Substitutions in a minibinder against a Marinobacter substrate-binding protein

The target is a periplasmic substrate-binding protein from Marinobacter, possibly just one domain of it. The site is made largely of loops, flanked by helix and strand residues, and mixes acidic, basic and aromatic side chains.

Target sequence: MNHTQYFLLPWAVRLRKAFAGLVLLLALPASAQTIHLVTEEWPGLIDDTPQGPSGVLWDISRDVLESMGYDVKLDFVPWKRAQRLVSENSRDGIIGIGITDEREKIFRFPEEALLVSETAVYTLKERGFEYEGLDSLRGMNVGVSPGYVYSSEVRAATHFEQVDMPTIESGLKMLLLGRIDAMLANRNVVRGQGERLGITHQIRASEKPVSGGPVYLVFSPGTSSEFLEAFSQSLKRYKNSGAYAVDGLR

Starting binder, 66 residues: MTLDEAYRNLLEAGESFDPSSDDNERYFQAFRQFKWALRAADDPPEELREAKREAARALGLGEEPP

A model of the two together, with the target as the first chain:
């Protein structure tokens, strides 16, 4: 029977020690690893602004990687340099790249794409036009975006007149006024603008795209398969959330 | 930064531009500032719009579809 008076030592001291011992040890958060991405500006989808990166491709990439516990950094560089830096494992990934057999030999593509980005032909619905390839545009005035990088086939085409559209909104107005017969534009952008302007019922997107397809966040050769699978699953969850704002619906 | 200042800075950075390199960081940063100033300008002169296109070509911007 040792120490009964000893255990009656200052209850205030024991309560303070017990109370201090009951303060949960909060695990200090580990510093988040930084994923360092590169891209070239793609106006309307990922923009290089004085206030930092903006656009849907940035928003999706950042939000998905942050949900996985990473900090995300993006630098804008020329496209050829972006590809070299990532191919050499000097940067972790490229935002906004299409898949090709050649690129799959160099980069690690996750299974899940960020979005589908296609350039389509837009006409007045009443025209009843079906785009069947660049030759079907013969003799038309076709609205194009200045500074957009079209395929070499579009850039070289001389069988239709290419008319500059300062903005997609002005292009849609030119189309409605009959100043152009057709316009080349991104499906998501036109859907959003058409809804905002209340003109969706007057215009038609071609079934066949001019160009485009699935657009990825691609990773360096040193990226693990476990990471790629986790990214693809996180991206799928993100796409099923209210935060995914593809197809210009807002 | 004013459009005229950004344009002068682009021309000055262009003095050290090396067309055989894919790493012209100073010129690229001057280009970014000029691009932003040009976007903020109301109806900028065509000469300056062409200067932007020339600088973009020198930097290899937009050479390949994404």
């Amino acid at each position: 029977m040792n120490h009964t008076q000893y255990f009656l030592l200052p209850w205030a001291v024991r309560l303070r020690k017990a109370f201090a011992g009951l303060v949960l040890l909060l695990a200090l958060p580990a510093s988040a690893q930084t994923i360092h991405l590169v891209t070239e500006e793609w106006p309307g989808l990922i923009d290089d602004t004085p206030q930092g990166p903006s656009g849907v491709l940035w928003d999706i990439s950042r939000d998905v990687l942050e949900s996985m516990g990473y900090d995300v950094k993006l630098d804008f560089v020329p496209w050829k340099r972006a590809q070299r830096l990532v191919s050499e494992n000097s940067r972790d990934g490229i935002i906004g790249i299409g898949i090709t057999d050649e690129r799959e030999k160099i980069f690690r593509f996750p299974e899940e794409a960020l979005l589908v980005s296609e350039t389509a032909v837009y006409t007045l619905k009443e025209r009843g036009f079906e785009y069947e390839g660049l030759d079907s545009l013969r003799g038309m005035n076709v609205g194009v975006s200045p500074g957009y990088v079209y395929s070499s086939e579009v850039r070289a085409a001389t069988h239709f007149e290419q008319v500059d559209m300062p903005t997609i909104e002005s292009g849609l107005k030119m189309l409605l006024l009959g100043r152009i017969d057709a316009m080349l534009a991104n499906r998501n952008v036109v859907r959003g603008q058409g809804e905002r302007l209340g003109i969706t019922h007057q215009i038609r997107a071609s079934e066949k795209p001019v160009s485009g397809g699935p657009v990825y966040l691609v990773f360096s050769p040193g990226t693990s398969s476990e990471f790629l699978e986790a990214f693809s699953q996180s991206l799928k969850r993100y796409k099923n959330s209210g935060a995914y704002a593809v197809d210009g619906l807002r | 930064m004013t459009l005229d200042e950004a344009y002068r800075n682009l021309l000055e950075a262009g003095e050290s531009f090396d067309p055989s390199s894919d790493d012209n960081e100073r010129y690229f940063q001057a280009f970014r500032q000029f691009k932003w100033a040009l976007r903020a300008a109301d109806d900028p002169p065509e000469e300056l719009r062409e200067a932007k296109r020339e600088a973009a070509r020198a930097l290899g911007l937009g050479e390949e579809p994404p």

All structures and outcomes here are computed rather than measured, so every effect on binding is a prediction.

The binder meets the target through a loop carrying Asp22 and Asp23, its second helix, and its C-terminal tail, Leu61 to Pro66. Each step modifies the reference, the best design so far, and is compared with it.

Step 1 combines R32V, G62S and E63L, and the modelled interface deteriorates sharply. Binder Arg32 pairs with target Asp48, Gly62 hydrogen-bonds through its backbone to target Glu40, and Glu63 grazes target Lys80. Valine cannot form that salt bridge, but the variant has no reliable placement, so the cause stays open.

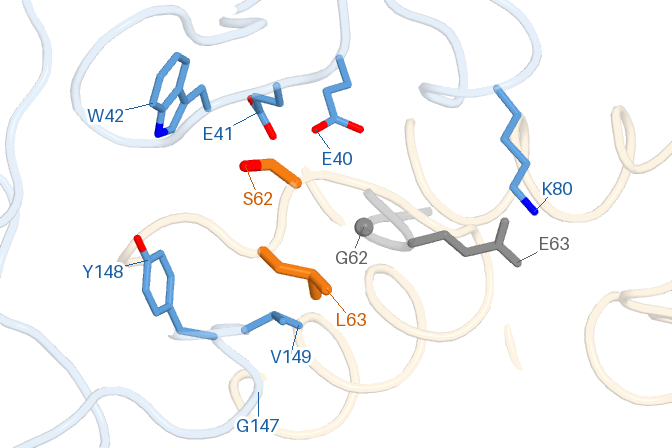
G62S and E63L near target Glu40, Lys80 and Val149, with old side chains gray, new ones orange and target residues blue. Throughout, dashed lines are the polar contacts of just the one model drawn; the text counts only contacts that most of the models share.

Step 2, L61I with P66A, brings a large predicted loss and no trustworthy pose. Binder Leu61 rests on target Glu40 and Pro78, while Pro66 lies against target Trp42 and makes backbone hydrogen bonds to Gly98 and Arg103. Altered branching or the missing proline ring could unsettle the tail.

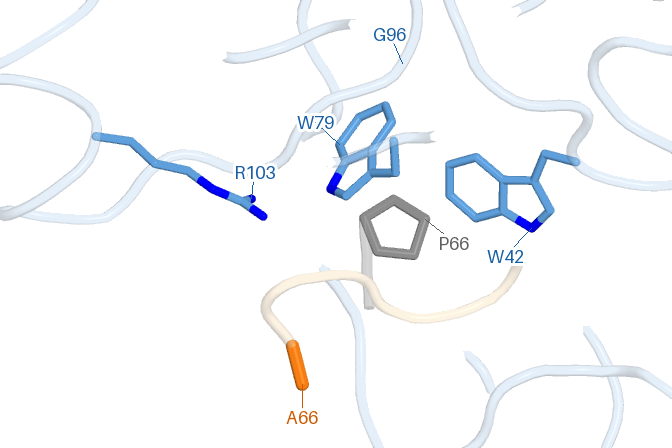
P66A overlaid on the reference pose, with target Trp42, Trp79 and Arg103.

With K35V and P65R in step 3, predicted binding is greatly reduced, and the binder's position becomes uncertain. Valine cannot replace the salt bridges from binder Lys35 to target Glu41 and Asp48. Arginine also adds flexibility and positive charge where the Pro65 backbone binds target Arg103.

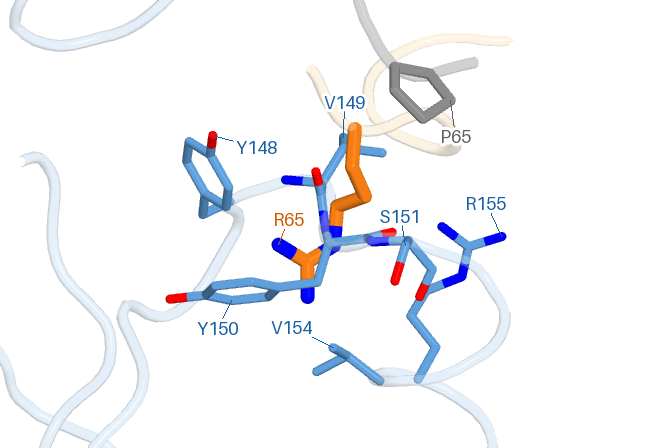
P65R overlaid on the reference pose, with target Tyr148, Val149 and Arg155.

Step 4 introduces E25Y, R32M and P66Q, for a large predicted loss. Binder Glu25 has no steady partner, so losing the charge facing target Asp48 or the ring against target Trp42 seems the likelier cause. No dependable complex emerges to confirm this.

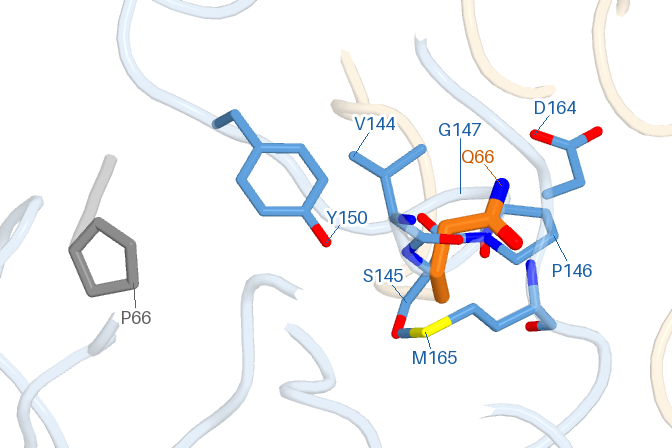
P66Q overlaid on the reference pose, with target Pro146, Gly147 and Tyr150.

In step 5, S21T and E25D improve the modelled interface. Neither position, in the binder's loop and second helix respectively, touches the target consistently before or after, and binder Pro66 even loses its bond to target Gly98. The contacts do not explain the gain. This variant becomes the reference.

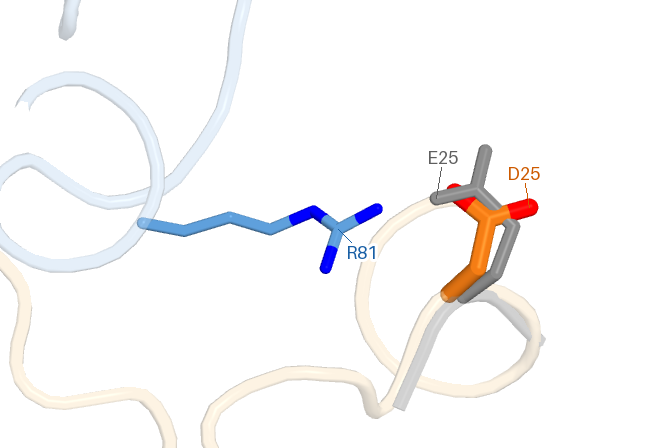
E25D with target Arg81.

Step 6 adds F31Y, K52E and E63D, and predicted binding is improved. Binder positions 31 and 52, in the second and third helices, make no lasting target contact. In the tail, Glu63 has a salt bridge to target Lys80 in the reference, whereas the shorter aspartate only brushes target Val149. Binder Asp22 gains packing against target Arg84. No single substitution can be credited, and all three carry forward into the new reference.

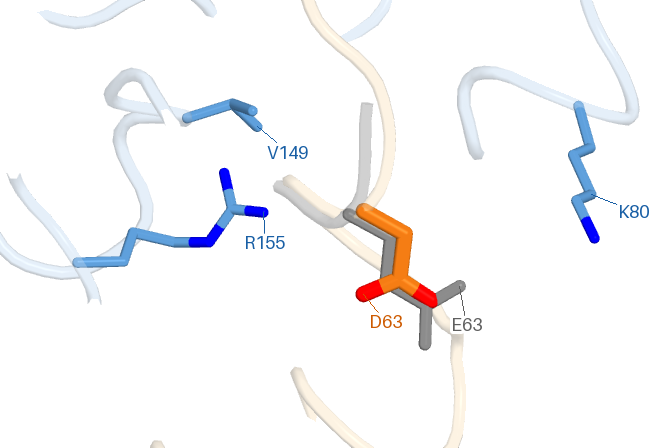
E63D with target Lys80, Val149 and Arg155.

Step 7 makes K35R, R39Q and G62S, and the modelled interface deteriorates severely. Binder Arg35 holds target Glu41 but not Asp48, and neutral Gln39 gives up the Glu41 salt bridge. Ser62 keeps the backbone bond to target Glu40, yet nearby binder Glu64 loses its packing on target Trp79, its hydrogen bond to Gln83 and its salt bridge to Arg103. Helix and tail probably both contribute.

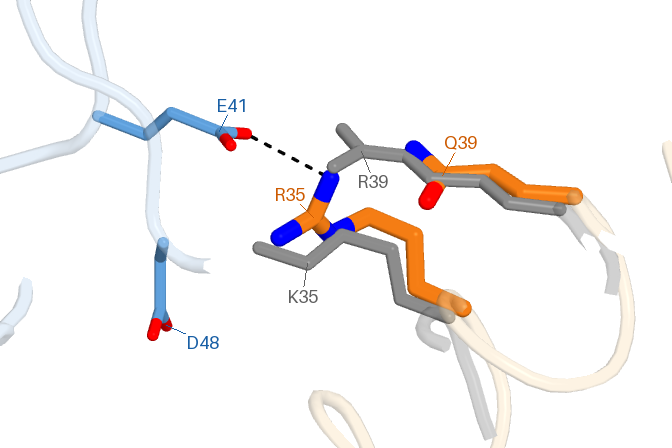
K35R and R39Q with target Glu41 and Asp48.

F28Y, R32Y and E64F, in step 8, give a large predicted loss with no settled pose. Binder Phe28 normally lies on target Phe76, Val77 and Pro78. Tyrosine puts a hydroxyl on that ring, while the other substitutions remove the charges matching target Asp48 and Arg103. Their effects cannot be separated.

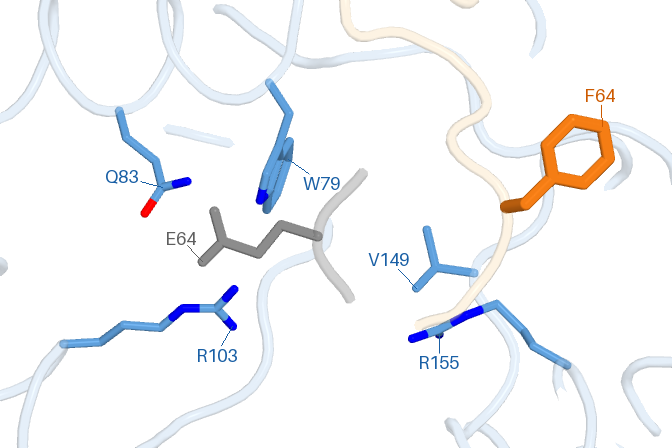
E64F overlaid on the reference pose, with target Trp79, Gln83 and Arg103.

For step 9, E64R with P66E, predicted binding is reduced. Binder Arg64 packs against target Trp42 and Trp79 and hydrogen-bonds to Thr39 and the backbones of Glu40, Ile95 and Gly96. Binder Glu66 leaves Trp42 for target Ser211, and the tail's links to target Arg103 disappear. The new bonds apparently fail to repay those lost.

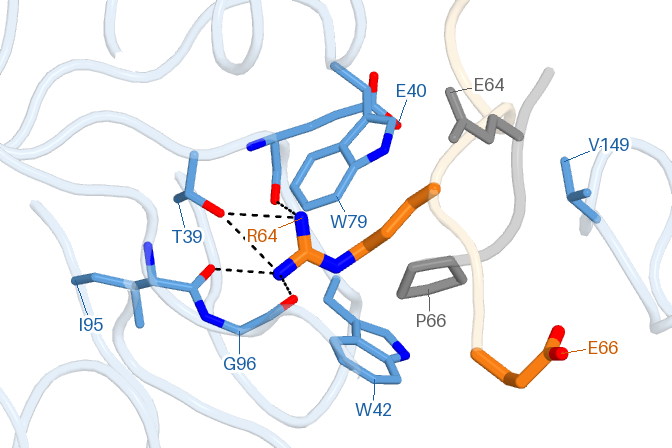
E64R and P66E with target Thr39, Trp42 and Trp79, the old binder overlaid on the new pose.

Step 10 pairs R32E with P65I, and the predicted loss is large. Glutamate may be repelled by target Asp48, and isoleucine removes the rigid ring of binder Pro65, which in this reference also rests on target Val149. The placement is too uncertain to distinguish these explanations.

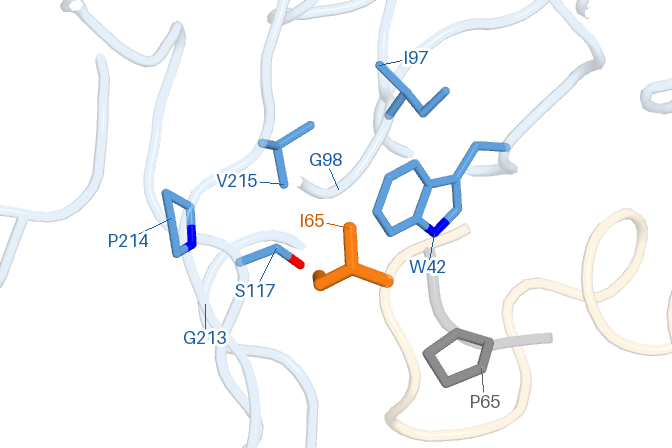
P65I with target Trp42, Ile97 and Gly98.

Under F28L and G62M in step 11, the modelled interface deteriorates. Binder Leu28 covers target Val77 and Pro78 but misses Phe76, suggesting that a broad ring fits better. Met62 keeps its backbone bond and adds packing on target Glu40 and Val149. Binder Asp25 replaces Asp22 in a salt bridge with target Arg81, and the neighbouring loop loses some packing.

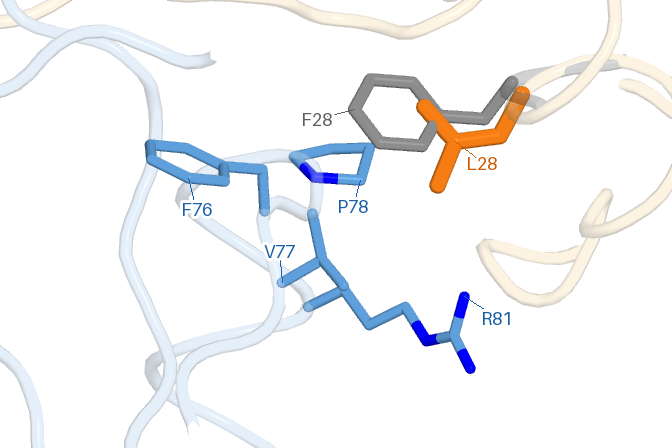
F28L with target Phe76, Val77, Pro78 and Arg81.

Step 12 brings F28W, K35R and L61R, leaving predicted binding essentially unchanged. Binder Trp28 keeps the phenylalanine's packing and hydrogen-bonds to the target Phe76 backbone. Arg35 holds both acidic partners, so arginine here need not forfeit target Asp48. Binder Arg61 trades target Pro78 for a salt bridge with Glu40 and a bond to the Glu41 backbone, while binder Gly62 loses its hydrogen bond. Gains and losses may cancel, and the reference stays.

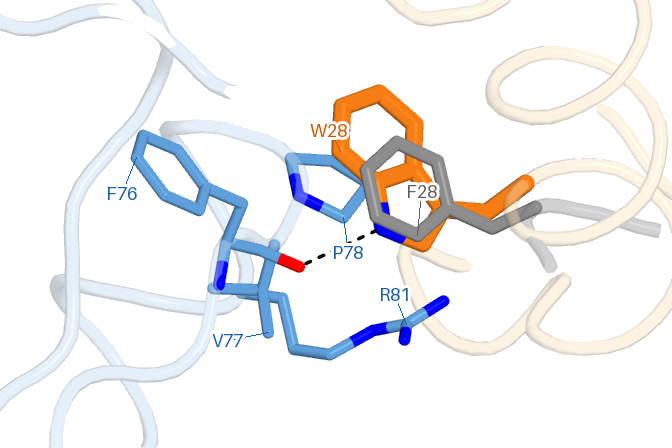
F28W with target Phe76, Val77, Pro78 and Arg81.

In step 13, D23A and L61M produce a predicted loss. Alanine abandons the packing and salt bridge of binder Asp23 with target Arg81, whereas methionine keeps the leucine's partners. That points tentatively to the missing aspartate, despite new salt bridges from binder Asp25 and Asp63 to target Arg81 and Lys80, respectively.

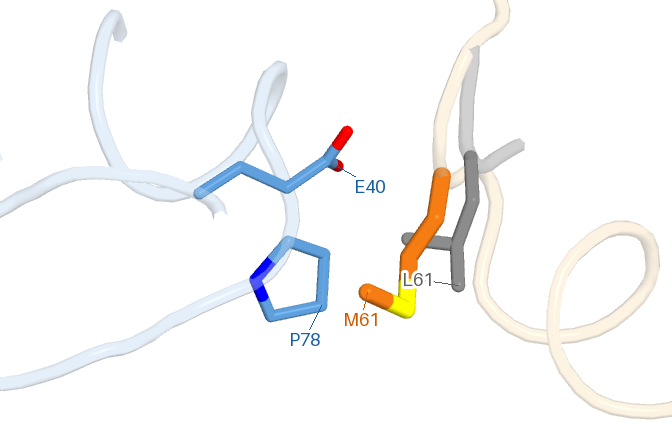
L61M with target Glu40 and Pro78.

Step 14 combines F28M, W36L and P66Y, and predicted binding is heavily reduced. Binder Trp36 spans target Asp48, Thr49 and Pro50 and hydrogen-bonds to the Asp48 backbone, something a leucine side chain cannot do. With two other packing residues changed and no credible pose, the cost cannot be assigned.

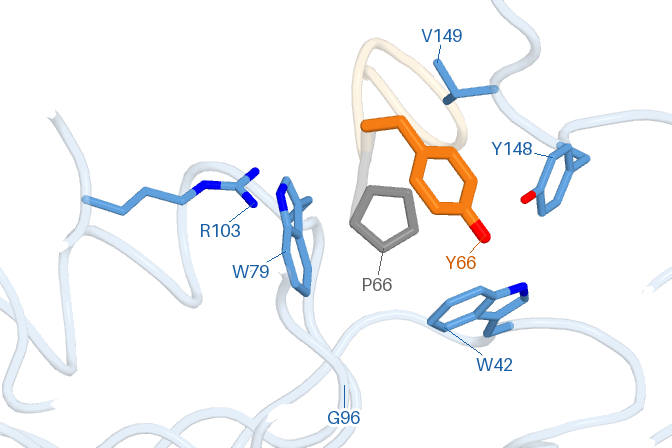
P66Y overlaid on the reference pose, with target Trp42, Trp79 and Arg103.

L61A and P66E in step 15 cause a large predicted loss, with no clear binding position. P66E still allowed a pose in step 9, so shrinking binder Leu61 away from target Glu40 and Pro78 may add to the damage, although the variants also differ at binder position 64.

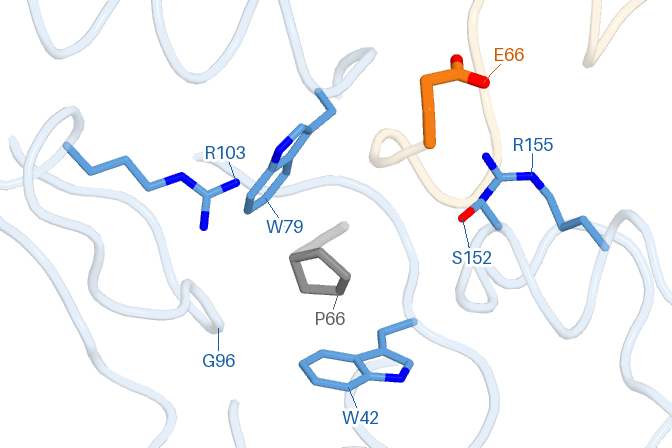
P66E overlaid on the reference pose, with target Trp42, Trp79 and Arg103.

Step 16 applies F28W, R39N and E64L, and the modelled interface deteriorates markedly. The pose shifts, yet binder Trp28 makes the same contacts as in step 12. Asn39 and Leu64 find no steady partners, which implicates the lost charges opposite target Glu41 and Arg103. Binder Asp22 also loses contacts with the target's arginines.

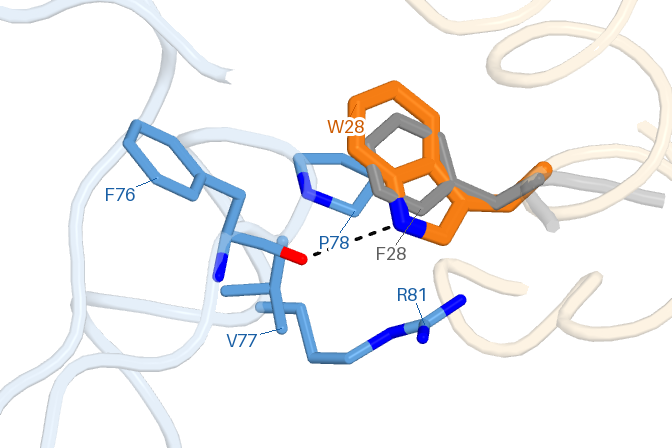
F28W with target Phe76, Val77, Pro78 and Arg81.

With L61V and E64R in step 17, predicted binding is reduced. The shorter valine reaches target Pro78 but not Glu40, and binder Arg64 again lies against target Trp42 and Trp79. The pose moves, binder Lys35 releases target Asp48, and all the tail's links to target Arg103 are lost.

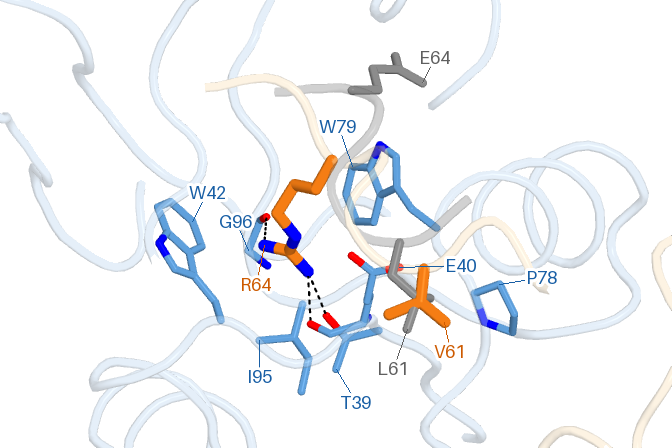
E64R and L61V with target Glu40, Trp42, Pro78 and Trp79.

Step 18, D63F with E64H, yields a predicted loss. Binder Phe63, like the aspartate, only skims target Val149. His64 packs against and hydrogen-bonds to target Trp79 but misses Gln83 and Arg103, and both tail prolines lose their bonds to Arg103. The glutamate's charge plausibly helps hold the tail there.

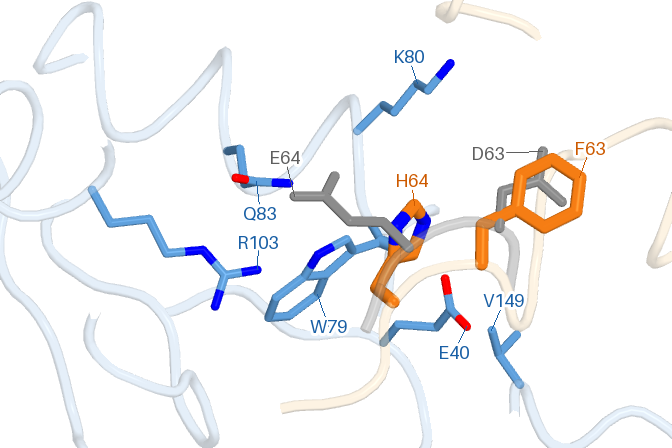
E64H and D63F with target Trp79, Gln83, Arg103 and Val149.

The best design overall is that of step 6, carrying S21T, E25D, F31Y, K52E and E63D. Its modelled interface is confident, and its predicted binding is greatly improved over the start.

Final binder: MTLDEAYRNLLEAGESFDPSTDDNDRYFQAYRQFKWALRAADDPPEELREAEREAARALGLGDEPP

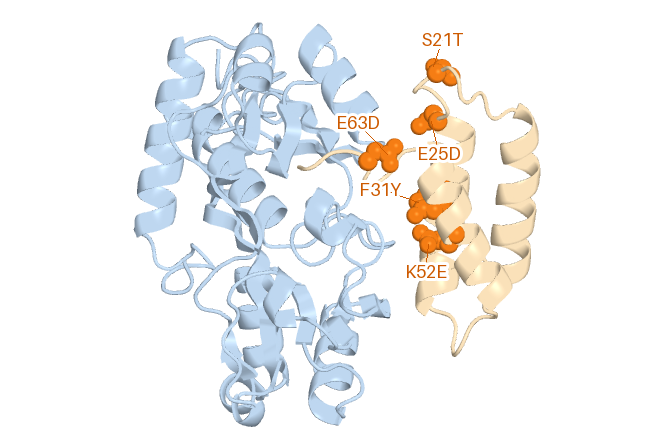
The final complex, target pale blue and binder pale orange, with side chains that differ from the start as orange spheres.

Because substitutions always came in groups, preferences at individual positions are inferences. The predictions favor aspartates at binder positions 22 and 23 for target Arg81 and Arg84, and positive side chains at binder 32, 35 and 39 for target Glu41 and Asp48. They favor phenylalanine, or possibly tryptophan, at binder 28 over target Phe76 to Pro78, and tryptophan at binder 36 against target Asp48 to Pro50.

In the binder's tail, they favor a long side chain such as leucine at 61, glycine at 62, and Glu64, Pro65 and Pro66, which together engage target Trp42, Trp79, Gln83, Gly98, Arg103 and Val149. They argue against neutralizing or reversing the paired charges, shrinking the packing residues, or replacing the terminal prolines. The predicted gains come from positions with little or no target contact, with these anchors left in place.